# Fitting a nanobody to a putative Se/S carrier domain

The site posed a problem of mixed chemistry. Glutamates and glutamines, which need polar partners when buried, lay close to prolines and other nonpolar side chains, across a surface of helix, strand and loop. The target was a putative Se/S carrier protein-like domain-containing protein from Bacillota, possibly just one domain of it, and the binder was a 124-residue nanobody.

Target sequence: MTKRMDRTKQPQLIITFPTTTAAMAMEAACGAEWGRLIPIPREISGSCGLAWCAEPQWEDALLRVMEKNNIQYQEKRILLLY

Starting nanobody: DVQLVESGGGLVHPGGSLRLSCAASGRIDNSYMVGWFRQAPGKDREFVAAILWSNGKTYYADSVQGRFTISRDNDKNSVYLQMNSLKPEDTAVYYCAAKRLRRSGGPPSRFAYWGRGTQVTVSS

Modelled complex:
């Protein structure tokens, strides 16, 4: 029996940034890989209105990208999101 | 395709423990996340726990953190949920689910493979 798609929250990696410049640098470094910028979720208070959202398995790769490109992040969290 | 079969549900008193098992019939490989969801009567299905097949990293809903432990057995192609310190609020049908992970941007991949569920009832 084929399972119907359902709207259920699941774990996603959220990285927040101290500035919009840092968020834009993250997008430039990652391009279309390992996630995307989203409006910062309500569950997180933050200085910048943007956050990086990714599948959780990419945490280490994303940290390496940020280190290599001197990108500062504010907080790294797992949130349950749609 | 992956087929998932849950077992281990039952009736237990508050404070008790249960261990759920999920046997997969297809090959699970490093491109998968496998986990547990639950649904209580009249409520939306909610995430409980998940494990990355590649490295064993685990994720938990806040409501179960510290009480539940997800694990895997590669040889048996199986995933387990050890549930300790059970509360009446944990009463639900528990579903094993799996998804194939993606690399690209865009929306996250969805859990596409689901078992039929196993009932867990925590009651005095």
């Amino acid at each position: 029996m084929t399972k119907r798609m359902d709207r259920t929250k699941q774990p996603q990696l959220i990285i927040t940034f101290p500035t919009t410049t840092a968020a834009m640098a993250m997008e430039a470094a990652c391009g279309a890989e390992w996630g995307r910028l989203i409006p910062i979720p309500r569950e997180i208070s933050g200085s910048c209105g943007l956050a990086w959202c990714a599948e959780p398995q990419w945490e280490d790769a994303l940290l390496r990208v940020m280190e290599k490109n001197n990108i500062q992040y504010q907080e790294k969290r797992i949130l349950l999101l749609y | 395709d992956v087929q998932l079969v849950e077992s281990g549900g039952g009736l237990v008193h508050p404070g008790g423990s249960l261990r759920l098992s999920c046997a997969a019939s297809g090959r699970i490989d490093n491109s998968y996340m496998v986990g547990w969801f639950r649904q209580a009567p009249g409520k939306d299905r909610e995430f409980v726990a998940a494990i990355l097949w590649s490295n064993g990293k685990t994720y938990y809903a806040d409501s179960v953190q510290g009480r539940f432990t997800i694990s895997r057995d590669n040889d048996k192609n199986s995933v387990y949920l050890q549930m300790n310190s059970l509360k009446p609020e944990d009463t639900a049908v528990y579903y094993c689910a799996a998804k194939r992970l993606r690399r690209s941007g865009g929306p996250p991949s969805r859990f596409a493979y689901w078992g039929r569920g196993t009932q867990v009832t925590v009651s005095s």

Residues were numbered sequentially along each chain, without an antibody numbering scheme. Nothing was measured in a laboratory: every structure and every outcome was computed. Each candidate was made from the running best, initially the starting nanobody, and compared with it.

## CDR2 and CDR3 around the target's P56 to E59

Candidate 1 combined K to I at position 57, R to Y at 102 and G to S at 106, which made for a far worse predicted binder. No reliable binding geometry emerged. In the running best, binder K57 formed a salt bridge with target E59, the backbone of binder R102 hydrogen-bonded to target Q57, and binder G106 grazed target R36. Isoleucine could not supply that salt bridge, but the blame could not be assigned to one substitution.

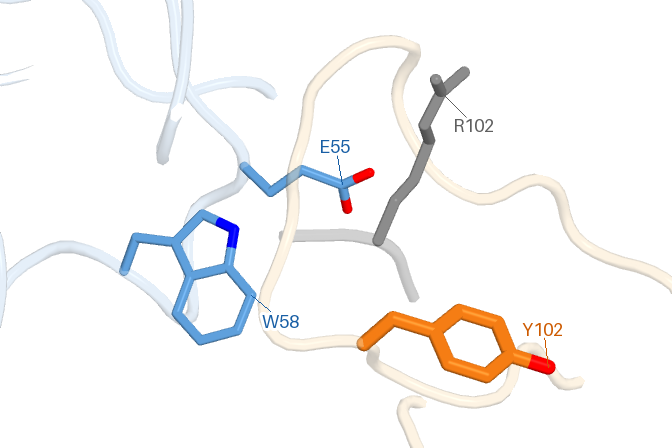
R to Y at position 102 near target E55 and W58, with the old side chain gray, the new one orange and the target's residues blue. Each close-up shows one of several predicted models, with close polar atoms joined by dashes; the discussion ignores those that don't recur across predictions.

Carrying L to I at position 52, candidate 2 formed a predicted interaction that roughly matched that of the running best. The CDR2 leucine had rested against target Q57, and isoleucine reached P56 as well. The extra nonpolar contact brought no evident benefit, so leucine stayed.

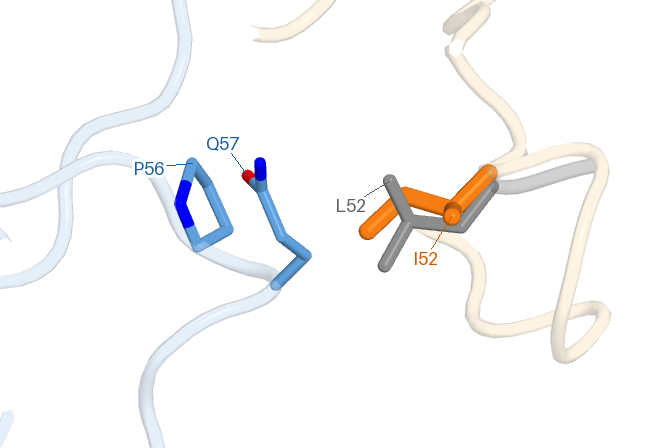
L to I at position 52, with target P56 and Q57.

Under K to G at position 57, Y to W at 59 and R to F at 103, the expected affinity of candidate 3 fell sharply. Its placement on the target was uncertain. The substitutions removed the lysine that paired with target E59, enlarged the ring lying against target P11, P56 and I78, and replaced an arginine at the edge of target W34 and W58. Any of these could have contributed.

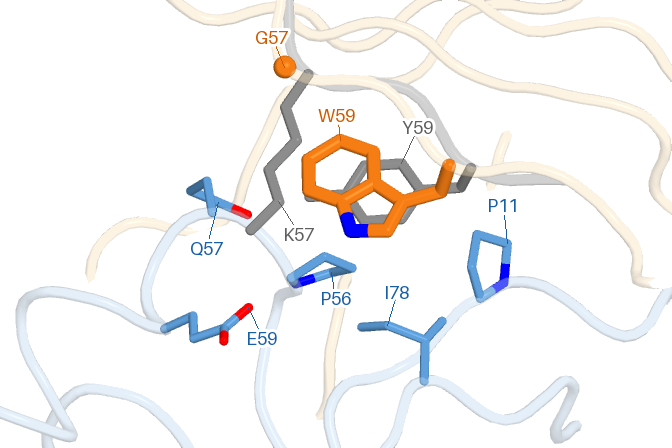
Y to W at position 59 and K to G at 57, with target P11, P56, Q57, E59 and I78.

In candidate 4, P to F at position 107 left predicted binding essentially unchanged. The CDR3 proline had only brushed target R36, whereas phenylalanine lay against it. Binder P108 gained contact with target C53 and A54, and the R102 backbone traded its hydrogen bond from target Q57 to E55, but binder K99 and S109 lost their bonds to target Q10. Gains and losses may have cancelled, and proline was kept.

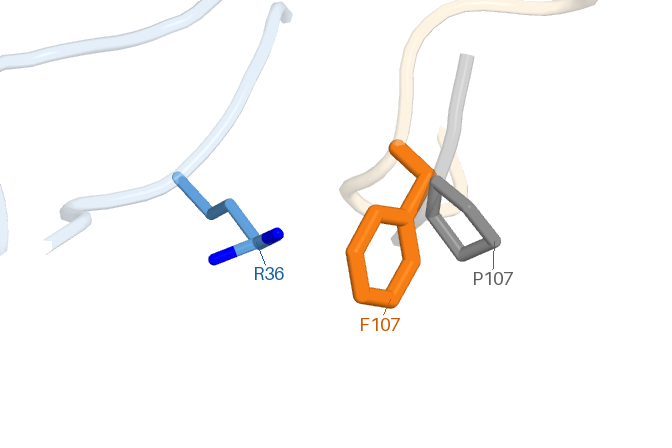
P to F at position 107, with target R36.

## The target's Q10 and E55 and the neighbouring nonpolar patch

Carrying K to D at position 99, candidate 5 was predicted to interact far more weakly than the running best, and could not be placed with confidence. This CDR3 lysine had hydrogen-bonded to target Q10 and formed a salt bridge with E55. Aspartate was shorter and opposite in charge, so it probably forfeited both interactions and may have repelled the glutamate.

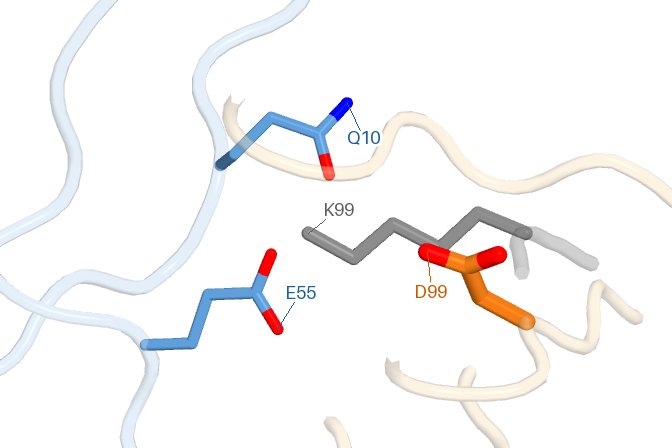
K to D at position 99, with target Q10 and E55.

Under Y to W at position 59, R to Y at 102 and S to N at 109, modelled affinity went down in candidate 6. The nanobody shifted on the target. Its W59 kept target P56 and I78, reached Q57 and hydrogen-bonded to E59, but left P11. Binder Y102 lacked the old backbone bond to target Q57, while binder N109 held target E55 but let go of Q10, as did binder K99. New contacts, including a salt bridge from binder K57 to target D60, apparently did not compensate, and the candidate was dropped.

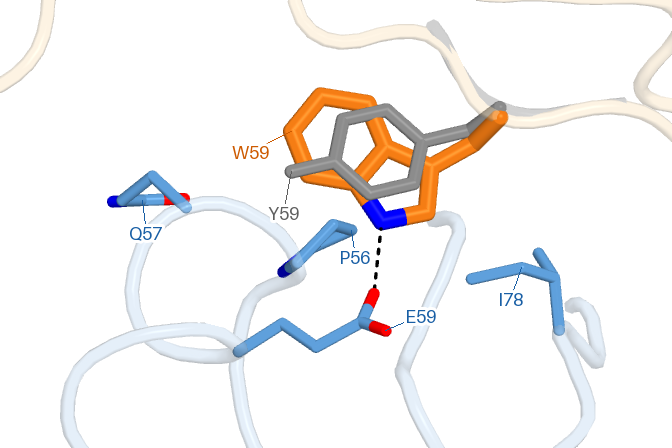
Y to W at position 59, with target P56, Q57, E59 and I78 and the old binder laid onto the new pose.

Candidate 7, with K to V at position 99, was a far worse predicted binder and had no dependable docked arrangement. Valine offered neither a charge for target E55 nor a side-chain donor for Q10. Since a neutral residue had now fared as badly as an acidic one, losing lysine's long, positive side chain seemed sufficient explanation, even without repulsion.

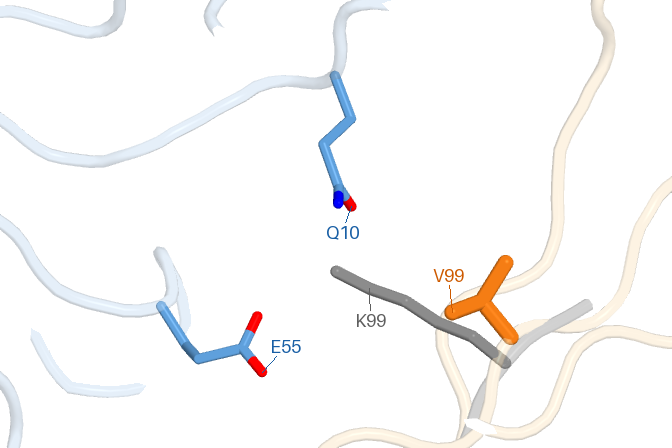
K to V at position 99, with target Q10 and E55 and the variant laid onto the earlier design's pose.

Carrying Y to L at position 59, R to Q at 102 and P to N at 108, candidate 8 formed a much weaker predicted interaction. The complex was too uncertain to read new contacts from. Leucine may have covered target P11, P56 and I78 less well than tyrosine's broad ring, but the residues that bonded to target Q57 and rested on Q12 had changed too.

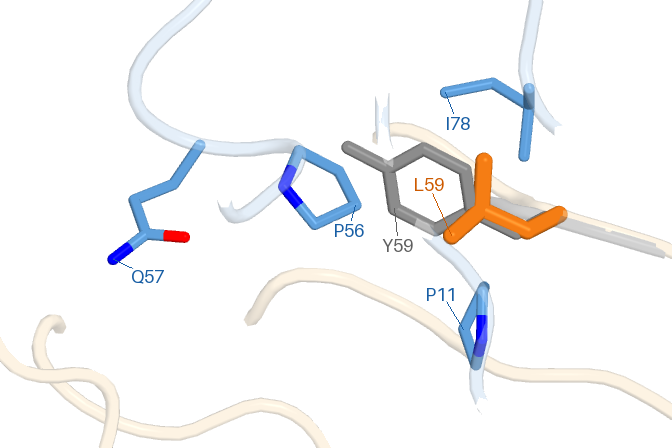
Y to L at position 59, with target P11, P56, Q57 and I78.

## The binder's loops beside target Q57 and W58

Under L to R at position 101, P to G at 108 and A to Q at 112, the predicted affinity of candidate 9 declined. Binder R101 touched target W58 as well as Q57, but the nanobody moved and R102 lost its backbone bond to target Q57. Glycine gave up proline's contact with target Q12, and position 112 made no lasting contact before or after. A more flexible CDR3 was one possible cause, and the running best stood.

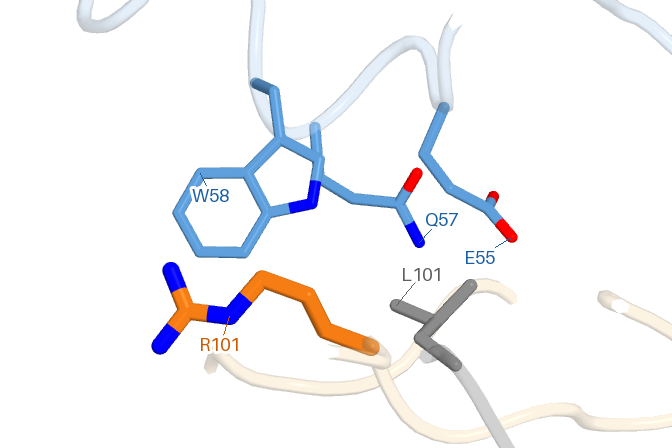
L to R at position 101, with target E55, Q57 and W58.

In candidate 10, L to M at position 52 made for a binder predicted to be about as good as the running best. Like isoleucine, methionine added target P56 to the Q57 contact, and binder R110 gained a hydrogen bond to the backbone of target D6. Position 52 appeared indifferent among these similarly sized nonpolar residues, and leucine remained.

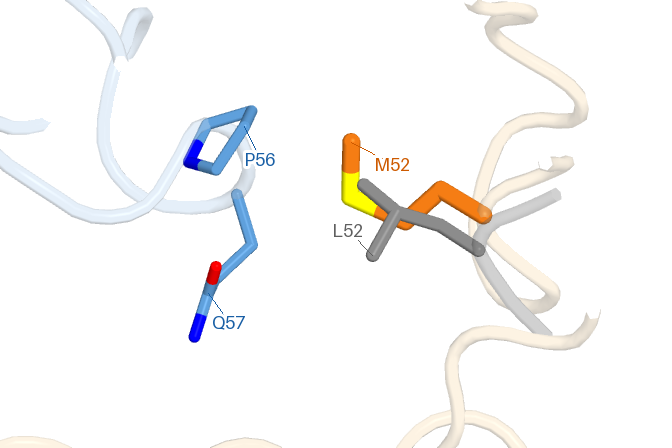
L to M at position 52, with target P56 and Q57.

Carrying R to N at position 102, candidate 11 formed a stronger predicted interaction than the running best. The backbone at 102 now hydrogen-bonded to target E55 and W58 instead of Q57, and the residue sat against E55. Binder L101 also reached target E55, binder G106 made a main-chain bond with target G35, and binder P107 settled against target R36. The compact polar side chain may have let CDR3 seat more closely. This became the running best.

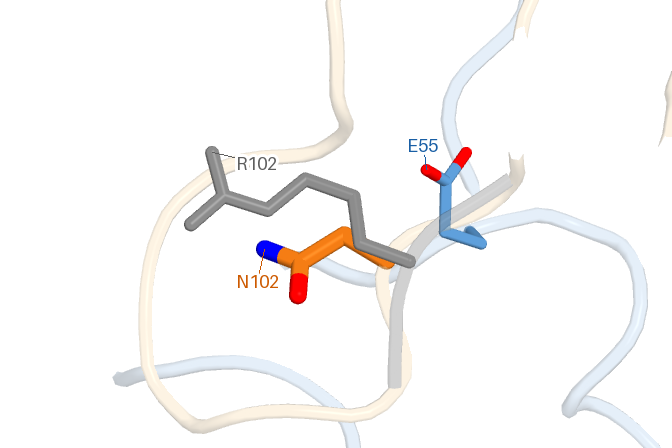
R to N at position 102, with target E55.

Under L to P at position 101, expected affinity held about steady in candidate 12. Proline kept leucine's contacts with target E55 and Q57, although binder G106, P107 and P108 lost theirs with target G35, R36 and C53, respectively. Those contacts were perhaps dispensable, or a stiffer backbone offset their loss. The running best did not change.

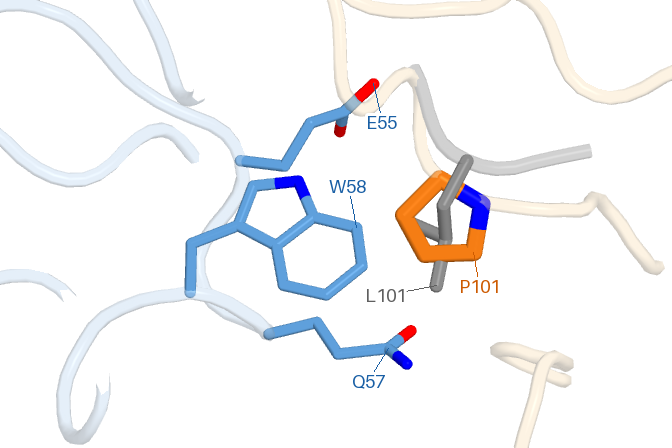
L to P at position 101, with target E55, Q57 and W58.

Candidate 13 combined S to T at position 31, L to P at 101 and S to H at 109, making for a better predicted binder. In CDR1, T31 just reached target Q57, where serine had made no lasting contact. Binder P101 added target W58 to E55 and Q57. Binder H109 kept the backbone bonds to target Q10 and E55 but lacked serine's side-chain bond to E55, and the contacts lost in candidate 12 were lost again.

Proline alone had been neutral, so the gain presumably needed at least one of the other substitutions, though the contacts did not show which. All three were carried into the new running best.

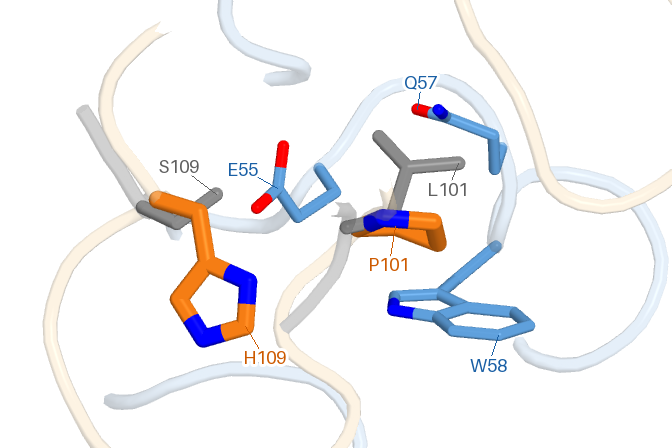
L to P at position 101 and S to H at 109, with target E55, Q57 and W58.

## CDR3 along the target's A32 to R36

Carrying G to S at position 106, candidate 14 was predicted to bind more weakly than the running best. Serine made fuller contact with target R36 than glycine had, but the main-chain hydrogen bond between binder S104 and target G35 disappeared. Glycine can adopt backbone angles that strain other residues, and the loop may have relied on that freedom. Glycine stayed.

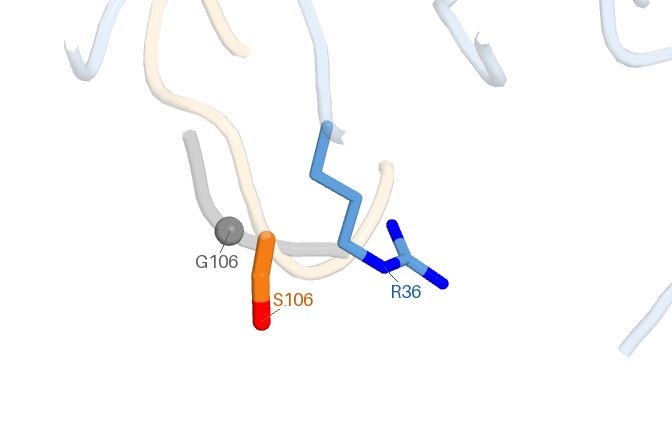
G to S at position 106, with target R36.

Under N to P at position 102, P to G at 108 and H to S at 109, the computed affinity of candidate 15 dropped steeply. Binder P102 lost the backbone bonds to target E55 and W58, consistent with proline's lack of an amide hydrogen. Binder S104 and G105 also lost their main-chain bonds to target G35 and A32. Meanwhile, binder G108 replaced packing with backbone bonds to target Q12 and E55, and binder S109 regained its side-chain bond to E55. Disrupted backbone pairing was a plausible cause, though no substitution was isolated, and none was kept.

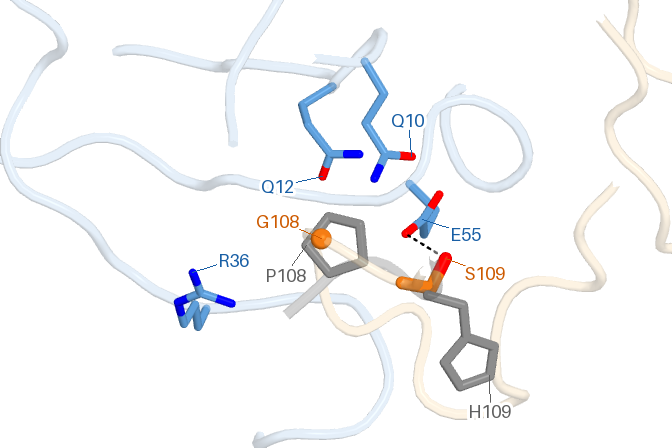
P to G at position 108 and H to S at 109, with target Q10, Q12, R36 and E55.

In candidate 16, Y to W at position 59, N to Y at 102 and R to I at 103 made for a far worse predicted binder, with no trustworthy placement. In the running best, binder R103 formed a salt bridge with target E33, paired its backbone with W34 and lay against W34 and W58. Isoleucine lacked the charge and reach to reproduce all this. W59 and Y102 were also suspect, having appeared only in poorer candidates, though never alone.

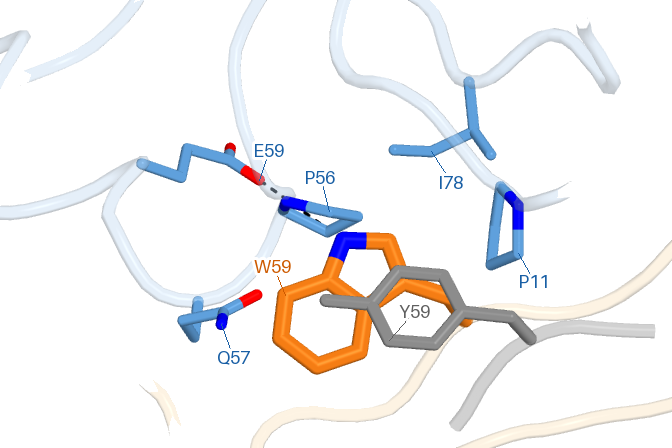
Y to W at position 59, with target P11, P56, Q57, E59 and I78.

Carrying L to F at position 52, P to Q at 101 and G to I at 105, candidate 17 formed a far weaker predicted interaction, and its geometry was unresolved. Binder G105 had made a main-chain bond with target A32, an approach that a branched side chain might obstruct. Alternatively, phenylalanine may have crowded target Q57, or glutamine loosened the fit against target E55, Q57 and W58.

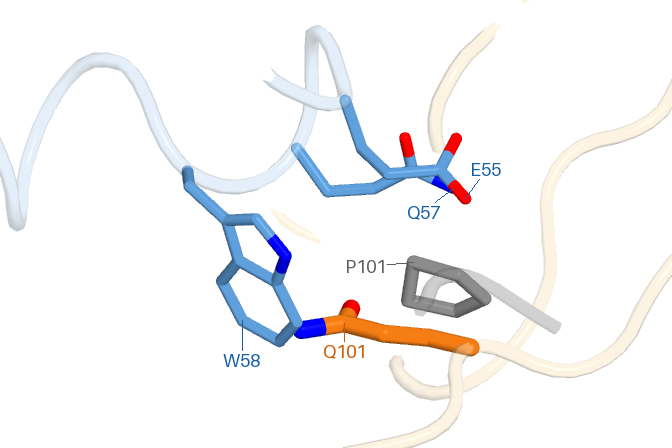
P to Q at position 101, with target E55, Q57 and W58 and the variant laid onto the earlier design's pose.

Under P to L at position 101, N to R at 102 and H to S at 109, predicted affinity went down in candidate 18. These substitutions restored the starting CDR3, so T31 alone could not sustain the gains. Binder L101 touched only target Q57, and binder S104 lost its bond to target G35. Binder R102 made backbone bonds to target E55, Q57 and W58, and binder S109 regained its side-chain bond to E55, so those bonds alone did not explain the outcome.

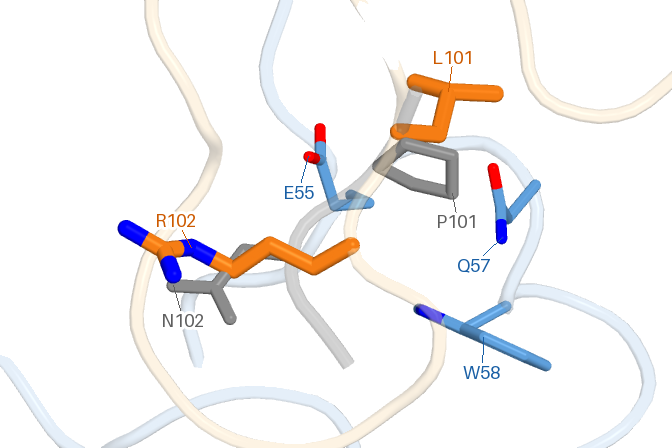
N to R at position 102 and P to L at 101, with target E55, Q57 and W58.

## The whole interface

The overall best was candidate 13, carrying S to T at position 31, L to P at 101, R to N at 102 and S to H at 109. It was predicted to bind far better than the starting nanobody, with a confidently modelled interface.

Final nanobody: DVQLVESGGGLVHPGGSLRLSCAASGRIDNTYMVGWFRQAPGKDREFVAAILWSNGKTYYADSVQGRFTISRDNDKNSVYLQMNSLKPEDTAVYYCAAKRPNRSGGPPHRFAYWGRGTQVTVSS

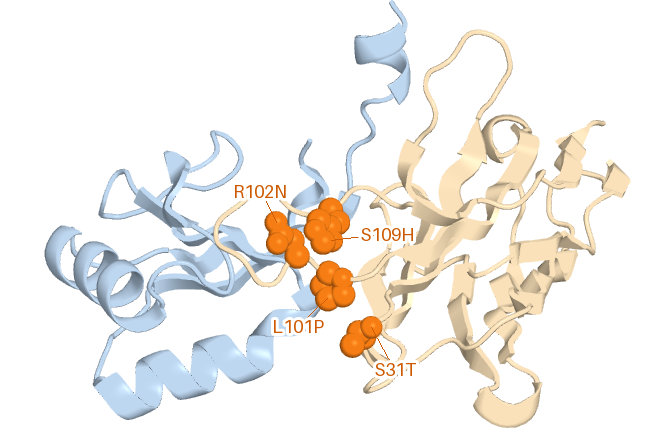
The final complex, with the target pale blue, the binder pale orange and the side chains that differ from the start as orange spheres.

The predictions favored a CDR3 that satisfied target E55 and laid its backbone along target A32 to G35. The clearest evidence, from single substitutions, supported a long, positive lysine at 99 for target Q10 and E55, a compact asparagine at 102, and glycine at 106. P101 and H109 were favored only in combination with T31. Binder R103, G105 and P108 held target E33, A32 and Q12, respectively, but were never varied alone.

Outside CDR3, the favored design kept a positive K57 opposite target E59, an aromatic Y59 over target P11, P56 and I78, and a medium-sized nonpolar residue at 52. Binder M33 and the framework's F37 and F47 added packing but went untested.

The predictions argued against an acidic or short nonpolar residue at 99 and against serine at 106. Less firmly, since they came with other substitutions, they disfavored tryptophan at 59, tyrosine or proline at 102, glycine at 108, bulk at 105, and loss of the charge at 57 or 103. Extra contact with target P56 or R36 was not enough by itself, and appeared to matter less than preserving the charge pairs and backbone hydrogen bonds.